# Mutations in a minibinder against an ABC transporter permease

The target was an ABC transporter permease from Alphaproteobacteria.

Target sequence: MTRSIYKVDPEQDFAFAVEFMEKPVGHHSAGLQRLLNLFRGEPLEGKYVLVCVKPHREWRLARLTGVRGKPVELVGDIRFTDLETAERAVFRLRWKEHTGQDLAIQ

Starting binder sequence: MSPEEQELFDRVIAAVERQMGREVTEQEKEELAQIFLALVIDQGGPSDARVPFHLRRLIEYFLN

The two are predicted to dock like this:
Amino acid sequence: MTRSIYKVDPEQDFAFAVEFMEKPVGHHSAGLQRLLNLFRGEPLEGKYVLVCVKPHREWRLARLTGVRGKPVELVGDIRFTDLETAERAVFRLRWKEHTGQDLAIQ
Amino acid sequence: MSPEEQELFDRVIAAVERQMGREVTEQEKEELAQIFLALVIDQGGPSDARVPFHLRRLIEYFLN
Repeated sequence: MTRSIYKVDPEQDFAFAVEFMEKPVGHHSAGLQRLLNLFRGEPLEGKYVLVCVKPHREWRLARLTGVRGKPVELVGDIRFTDLETAERAVFRLRWKEHTGQDLAIQ
Repeated sequence: MSPEEQELFDRVIAAVERQMGREVTEQEKEELAQIFLALVIDQGGPSDARVPFHLRRLIEYFLN
């Protein structure tokens, strides 16, 4: 490989995943923030996001499609009523997308 | 939409219209709003310092 590109390492970055699961919302360490910036900087086409279906009360998991006319495609049937639980769900999907592995935290 | 979110969204609309040279349609505005709100949620609210970067990416995406 002639160029180094930051990629999520399921072993080296695991501690940051643990930090996120403990406190999904709020202040995060520099290492976790770097990981989150990588996740949040993904191209809009195919990006996992949360959409708010009831202000401050209900969220759904979705993907941005990259297709004009249908910008958002809902994923699954779960209606989240707790933002932290919703954020954990999105993080797990992004983790699996980047590492190929389920996040092994209870 | 909060007043802060509305102000940011209005700026996104203005930037898109400036680049297009025309007003956005109601459907285009609805599409932009859906993506805009998802990106604001992803950043933890409209005040995060990284929000302007993601809004520029939204504008670029929409114009292409």

Every structure and binding effect I describe was predicted by a model, and none was measured in an experiment.

## Arg50→Asn

Let's begin with Arg50→Asn, in a binder loop. The arginine hydrogen-bonded to the target's Asn37 and sat close to its Arg40.

In the presence of this mutation, predicted binding appeared enhanced, and the candidate became the current lead. Asn50 made no lasting contact with the target, so I suspect that separating two positive charges was worth more than the lost hydrogen bond.

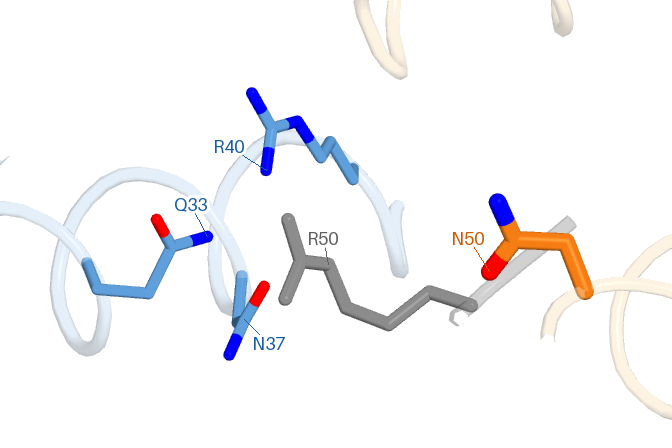
Arg50→Asn near target Gln33, Asn37 and Arg40, with the old side chain gray, the new one orange and target residues blue. Throughout, dashed lines are the polar contacts of just the one model drawn; the text follows the consensus of the predictions, so the two can differ.

## Arg57→Lys and Phe62→Leu

These mutations lay in the binder's third helix. Arg57 hydrogen-bonded to the backbone of target Gly41 and Glu42 and leaned on Leu44, while binder Phe62 rested against target Arg68.

The way I see it, the pair was a predicted gain, and both joined the current lead. Lys57 kept target Glu42 and Leu44, Leu62 bonded through its backbone to target Arg68, and binder Tyr61 added a hydrogen bond to the backbone of target Gly69. The helix may have settled better, but I can't credit either mutation alone.

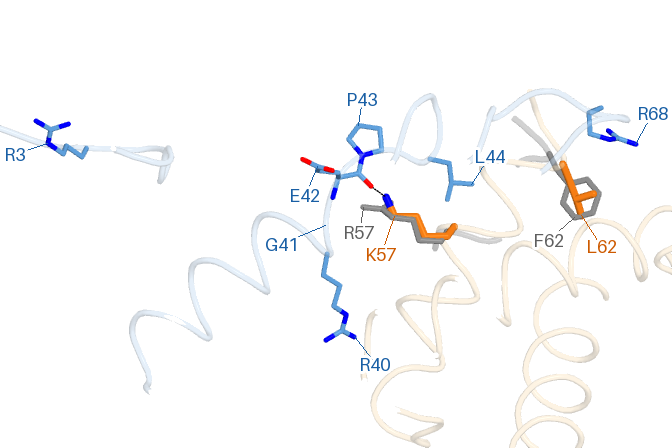
Arg57→Lys and Phe62→Leu, with target Gly41, Glu42, Leu44 and Arg68.

## Gln34→Phe and Phe53→Glu

Gln34, in the binder's second helix, lay against target Pro71. Phe53, in the third, lay against target Arg40.

Computed affinity following these mutations turned out far lower. Phe34 still met the proline, but Glu53 only grazed target Arg40 and Gly41, forming no salt bridge. Losing an aromatic face against the arginine may have hurt, although the two effects weren't separated.

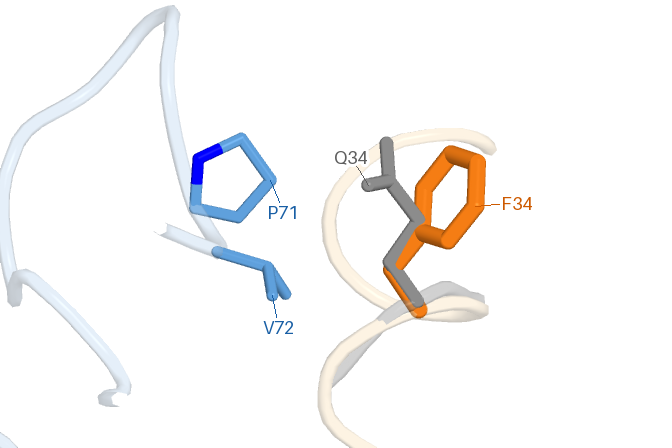
Gln34→Phe beside target Pro71 and Val72.

## Glu28→Ser and Glu60→Asp

This candidate shortened two binder side chains. Glu28, in the second helix, formed a salt bridge with target Arg68. Glu60, in the third, touched target Leu44 and hydrogen-bonded to its backbone.

With both present, modelled binding appeared essentially unaffected, so the current lead stayed. Ser28 hydrogen-bonded to target Arg68, perhaps standing in for the salt bridge, while Asp60 had no stable partner.

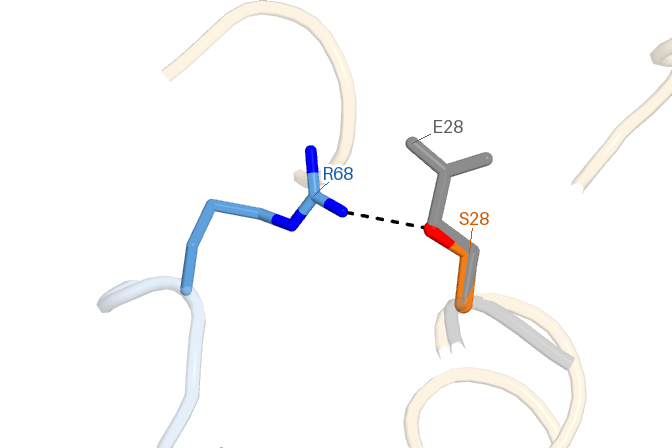
Glu28→Ser beside target Arg68.

## Gln34→Ile and Asn50→Leu

Here two polar binder residues became hydrophobic: Gln34, which touched target Pro71, and Asn50, which had no regular contact.

I read this as a non-event for predicted binding, and the candidate was set aside. Ile34 reached target Val72 as well as Pro71, and Leu50 remained unengaged. The extra packing apparently bought little.

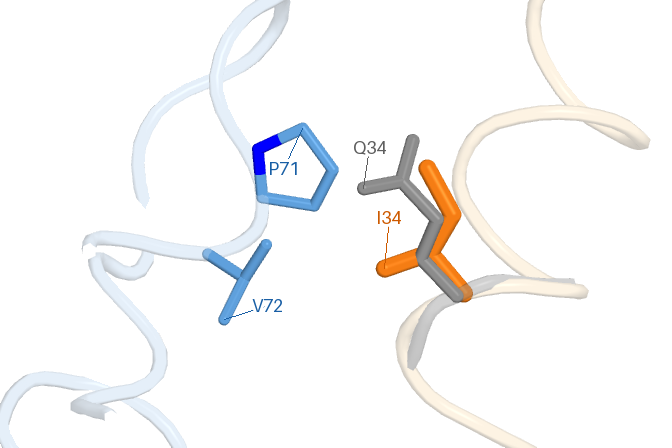
Gln34→Ile with target Pro71 and Val72.

## Glu60→Met

Now consider Glu60→Met alone, replacing the binder glutamate that lay against target Leu44 and bonded to its backbone.

Predicted affinity came out far lower. Met60 held no consistent contact, and binder Tyr61 lost its packing against target Pro71. It's tempting to blame the missing hydrogen bond, but the Asp60 candidate lost that too without a penalty. The negative charge, which aspartate preserved, or the disturbed tyrosine may have mattered more.

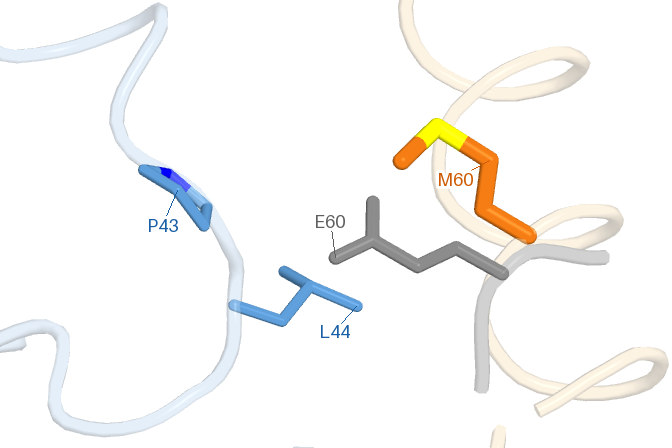
Glu60→Met near target Pro43 and Leu44.

## Phe53→Asp and Tyr61→Asp

Two aromatics in the binder's third helix became aspartates. Phe53 had rested on target Arg40. Tyr61 had nestled against Gly66, Val67, Arg68 and Pro71 in a target loop, hydrogen-bonding to the backbone of Val67 and Gly69.

In their presence, predicted binding appeared greatly diminished, and the binder couldn't be placed with confidence. That left me no new contacts to interpret, though small charged groups would presumably be poor substitutes for broad rings.

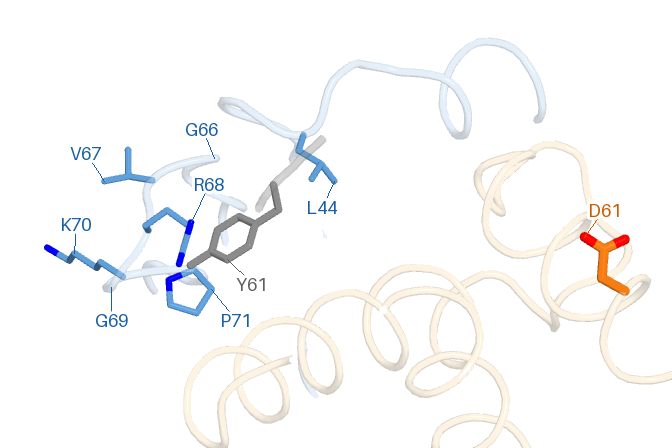
Tyr61→Asp laid onto the earlier design's pose, with target Leu44 and Gly66 through Pro71.

## Asp42→Gln and Gln43→Trp

These were neighbours in the binder's second helix. Asp42 formed salt bridges with target Lys47 and Arg94, while Gln43 just brushed target Arg40.

To my eye, this was a large loss for predicted binding. No reliable arrangement of the complex emerged. A neutral glutamine can't form those salt bridges, which is a plausible cause, but the bulky tryptophan could also have contributed.

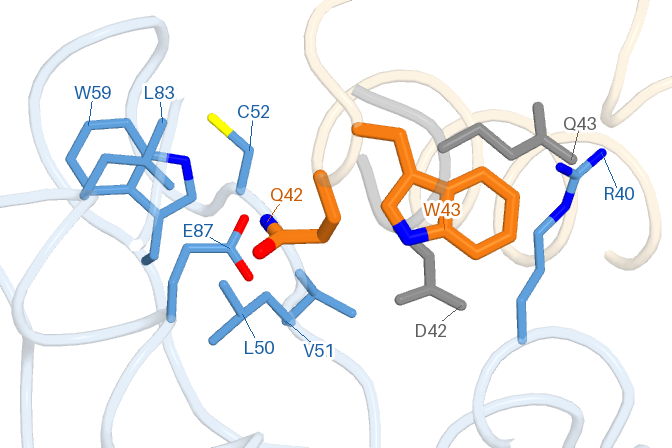
Asp42→Gln and Gln43→Trp laid onto the earlier design's pose, near target Arg40, Val51, Trp59 and Glu87.

## Glu28→Asp and Tyr61→Ile

Both binder positions faced the same target loop, Glu28 pairing with its Arg68 and Tyr61 supplying packing and hydrogen bonds to its backbone.

Modelled affinity following the pair turned out much lower. Asp28 kept the salt bridge, whereas Ile61 gave up that loop and touched only target Leu44. Binder Leu62 also lost its bond to target Arg68. I therefore lean toward the missing ring and hydroxyl as the explanation.

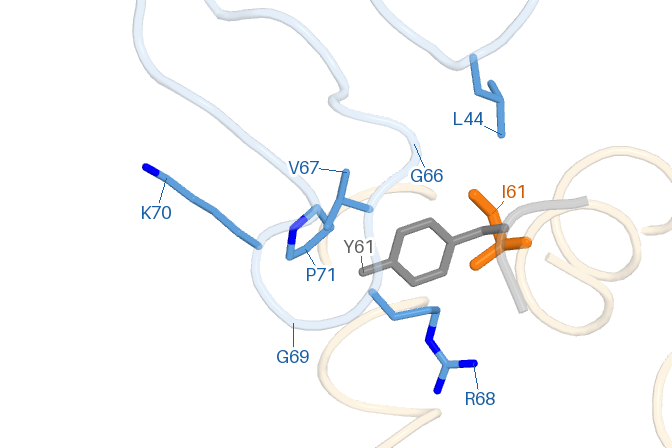
Tyr61→Ile with target Leu44 and Gly66 through Pro71.

## Glu30→Ala and Ile41→Leu

Back in the binder's second helix, Glu30 had no regular partner, and Ile41 sat on Leu50, Val51 and Cys52 of a target strand.

With these mutations in place, computed binding appeared about the same, and neither was kept. Ala30 stayed out of contact, and Leu41 retained target Leu50 and Val51. A similar hydrophobic side chain seemed sufficient for this strand.

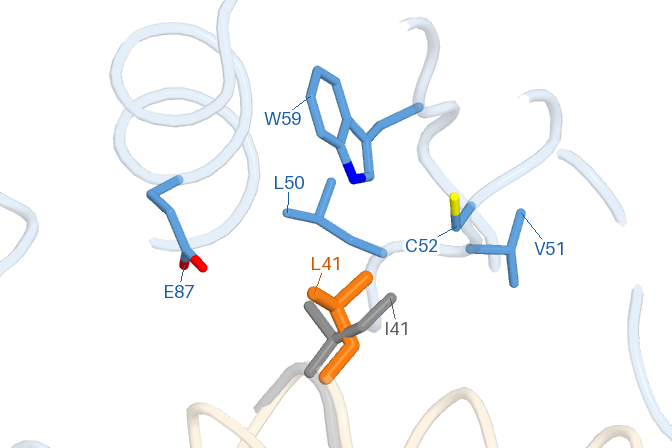
Ile41→Leu beside target Leu50, Val51 and Cys52.

## Asp48→Glu and Asn50→Leu

This candidate changed two binder loop residues, neither in sustained contact with the target.

As I see it, the pair was a gain for predicted binding, and it became the current lead. Glu48 and Leu50 made no sustained contact either, so contacts don't explain the result. Leu50 had appeared earlier in a neutral pair, which hints at Glu48 or the combination without settling it.

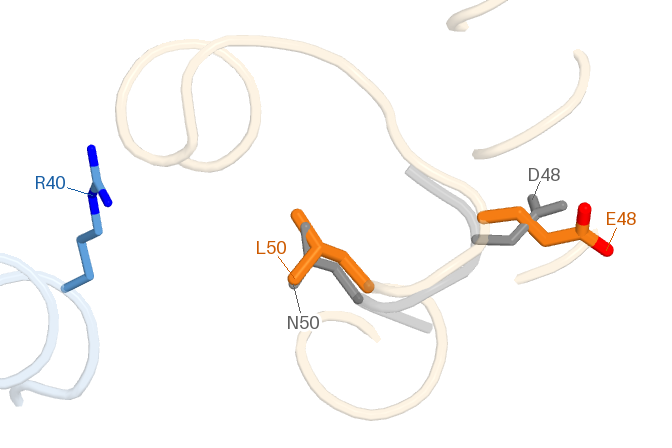
Asn50→Leu and Asp48→Glu, shown with target Arg40.

## Glu31→Met and Tyr61→Trp

Glu31, in the binder's second helix, formed a salt bridge with target Arg68, bonded to the backbone of Gly69, and touched Gly69 and Pro71. Binder Tyr61 held that same loop.

Expected affinity after these mutations turned out far lower, with no trustworthy placement of the binder. Methionine lacks the charge, and tryptophan is bulkier than tyrosine and lacks its hydroxyl, so either could have spoiled the fit.

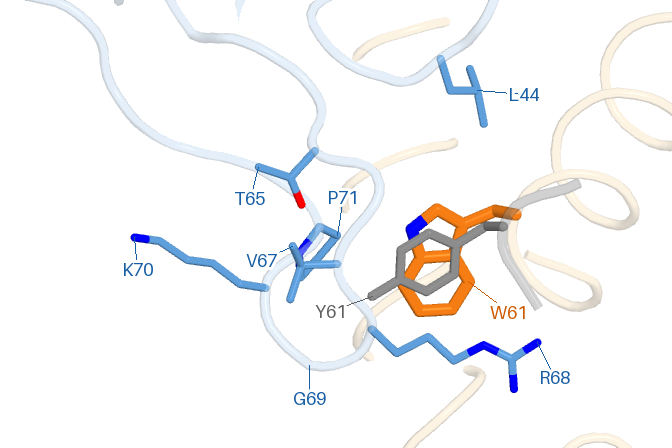
Tyr61→Trp with target Leu44, Thr65 and Val67 through Pro71.

## Ile41→Leu and Lys57→Arg

Binder Ile41 covered target Leu50 through Cys52. Binder Lys57, in the current lead, bonded to the backbone of target Gly41 and Glu42 and touched Leu44.

In the presence of both mutations, predicted binding appeared little changed, and the current lead stood. Leu41 touched only target Leu50. Arg57 reproduced the lysine's contacts, though close to the positive charge of target Lys47. Either long, basic side chain seemed able to serve.

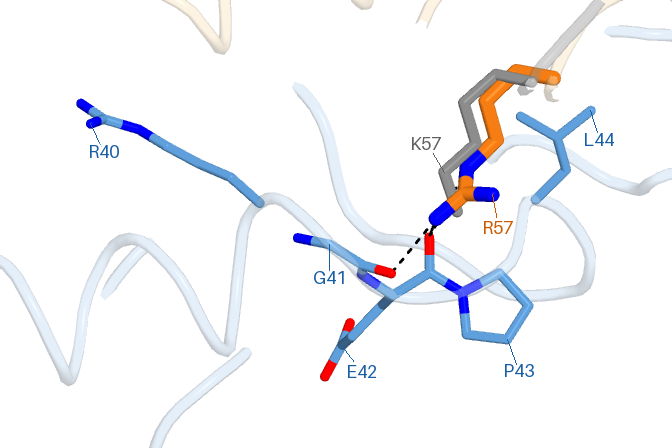
Lys57→Arg alongside target Arg40 through Leu44.

## Asp42→Leu and Tyr61→Ser

Binder Asp42 paired with target Lys47 and Arg94, and its backbone bonded to target Arg40. Binder Tyr61 lay along the target loop from Gly66 to Pro71.

I'd call this a heavy loss for modelled binding. The binder adopted a different pose, with Leu42 skimming target Val53 and Leu74 and Ser61 finding no stable partner. Probably too little remained to anchor the original arrangement.

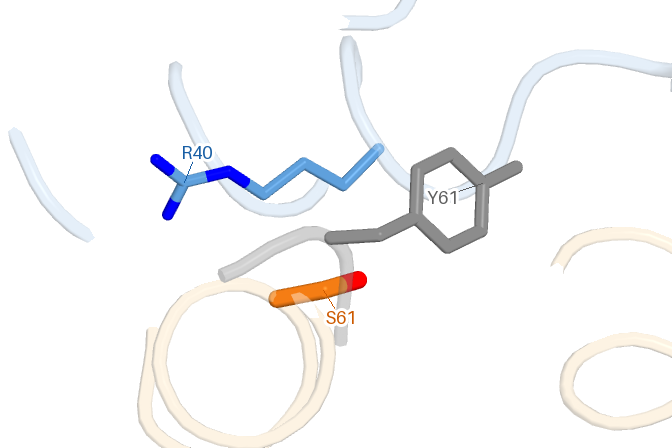
Tyr61→Ser with the old binder laid onto the new pose, showing target Arg40.

## Ile41→Leu and Asp42→Tyr

These mutations replaced binder Ile41, on the target strand, and its neighbour Asp42, the partner of target Lys47 and Arg94.

Computed affinity following them proved far lower, and the binder's position was uncertain. Since Leu41 had appeared in two neutral candidates, I infer that trading the small acid for a large, uncharged ring did the damage.

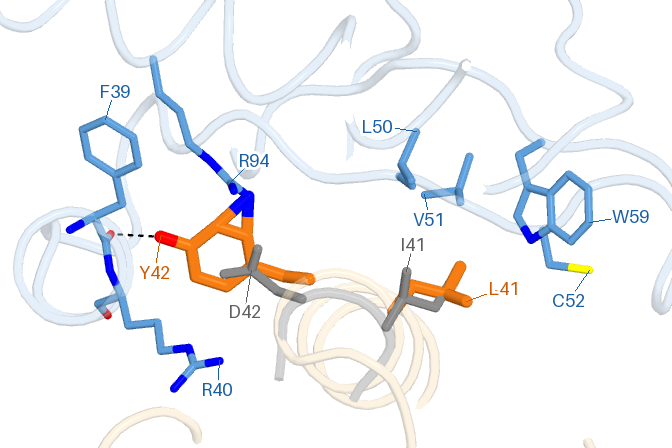
Asp42→Tyr and Ile41→Leu, with target Arg40, Leu50 through Cys52, and Arg94.

## Ile35→Leu

Ile35, in the binder's second helix, rested on target Pro71. Leucine has the same size but branches farther from the backbone.

With this mutation, predicted binding appeared diminished, and it was dropped. Leu35 touched target Leu44 and Leu64 instead of the proline, and binder Leu39 lost contact with target Lys47. Shape seemed to matter here, beyond hydrophobicity.

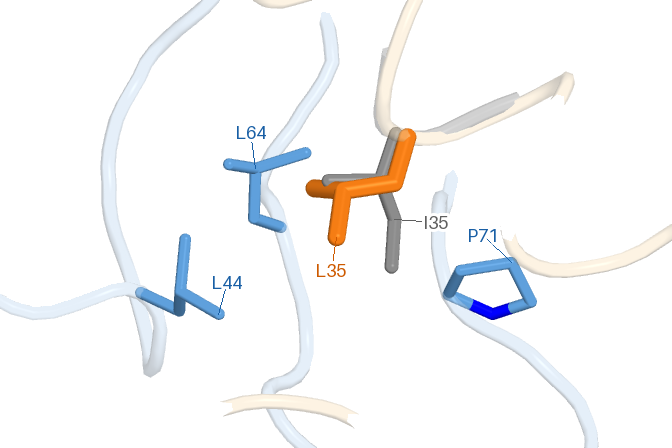
Ile35→Leu among target Leu44, Leu64 and Pro71.

## Asp48→Glu, Arg50→Leu, Arg57→Lys and Phe62→Leu together

The best candidate overall carried these four differences from the start. Its predicted binding was far better, and its interface was confidently modelled.

Final binder sequence: MSPEEQELFDRVIAAVERQMGREVTEQEKEELAQIFLALVIDQGGPSEALVPFHLRKLIEYLLN

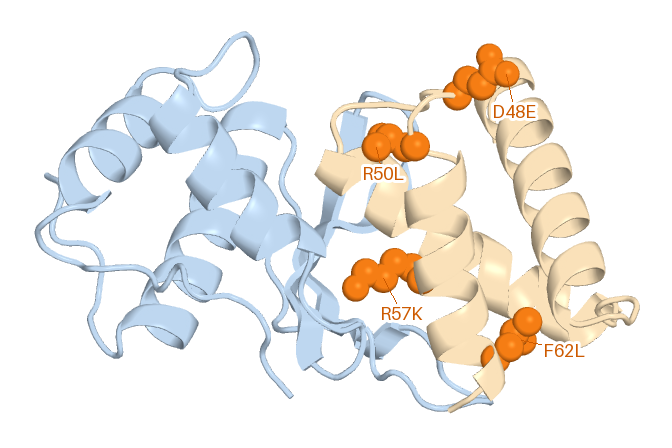
The whole final complex, with the target pale blue, the binder pale orange and side chains that differ from the start as orange spheres.

So what does this target want? The predictions favored an aspartate at binder position 42, facing target Lys47 and Arg94, and a tyrosine at 61, offering a ring and hydroxyl to the target's Gly66 to Pro71 loop. Every candidate that replaced either fared far worse, though each carried a second mutation.

Around those anchors, they favored binder Glu31 and an acid or hydrogen-bonding residue at 28 toward target Arg68, isoleucine at 35 against target Pro71, isoleucine or leucine at 41 on the target strand, lysine or arginine at 57, and an acid at 60. They argued against arginine at binder position 50, near target Arg40, and, less certainly, against replacing binder Phe53 with an acid.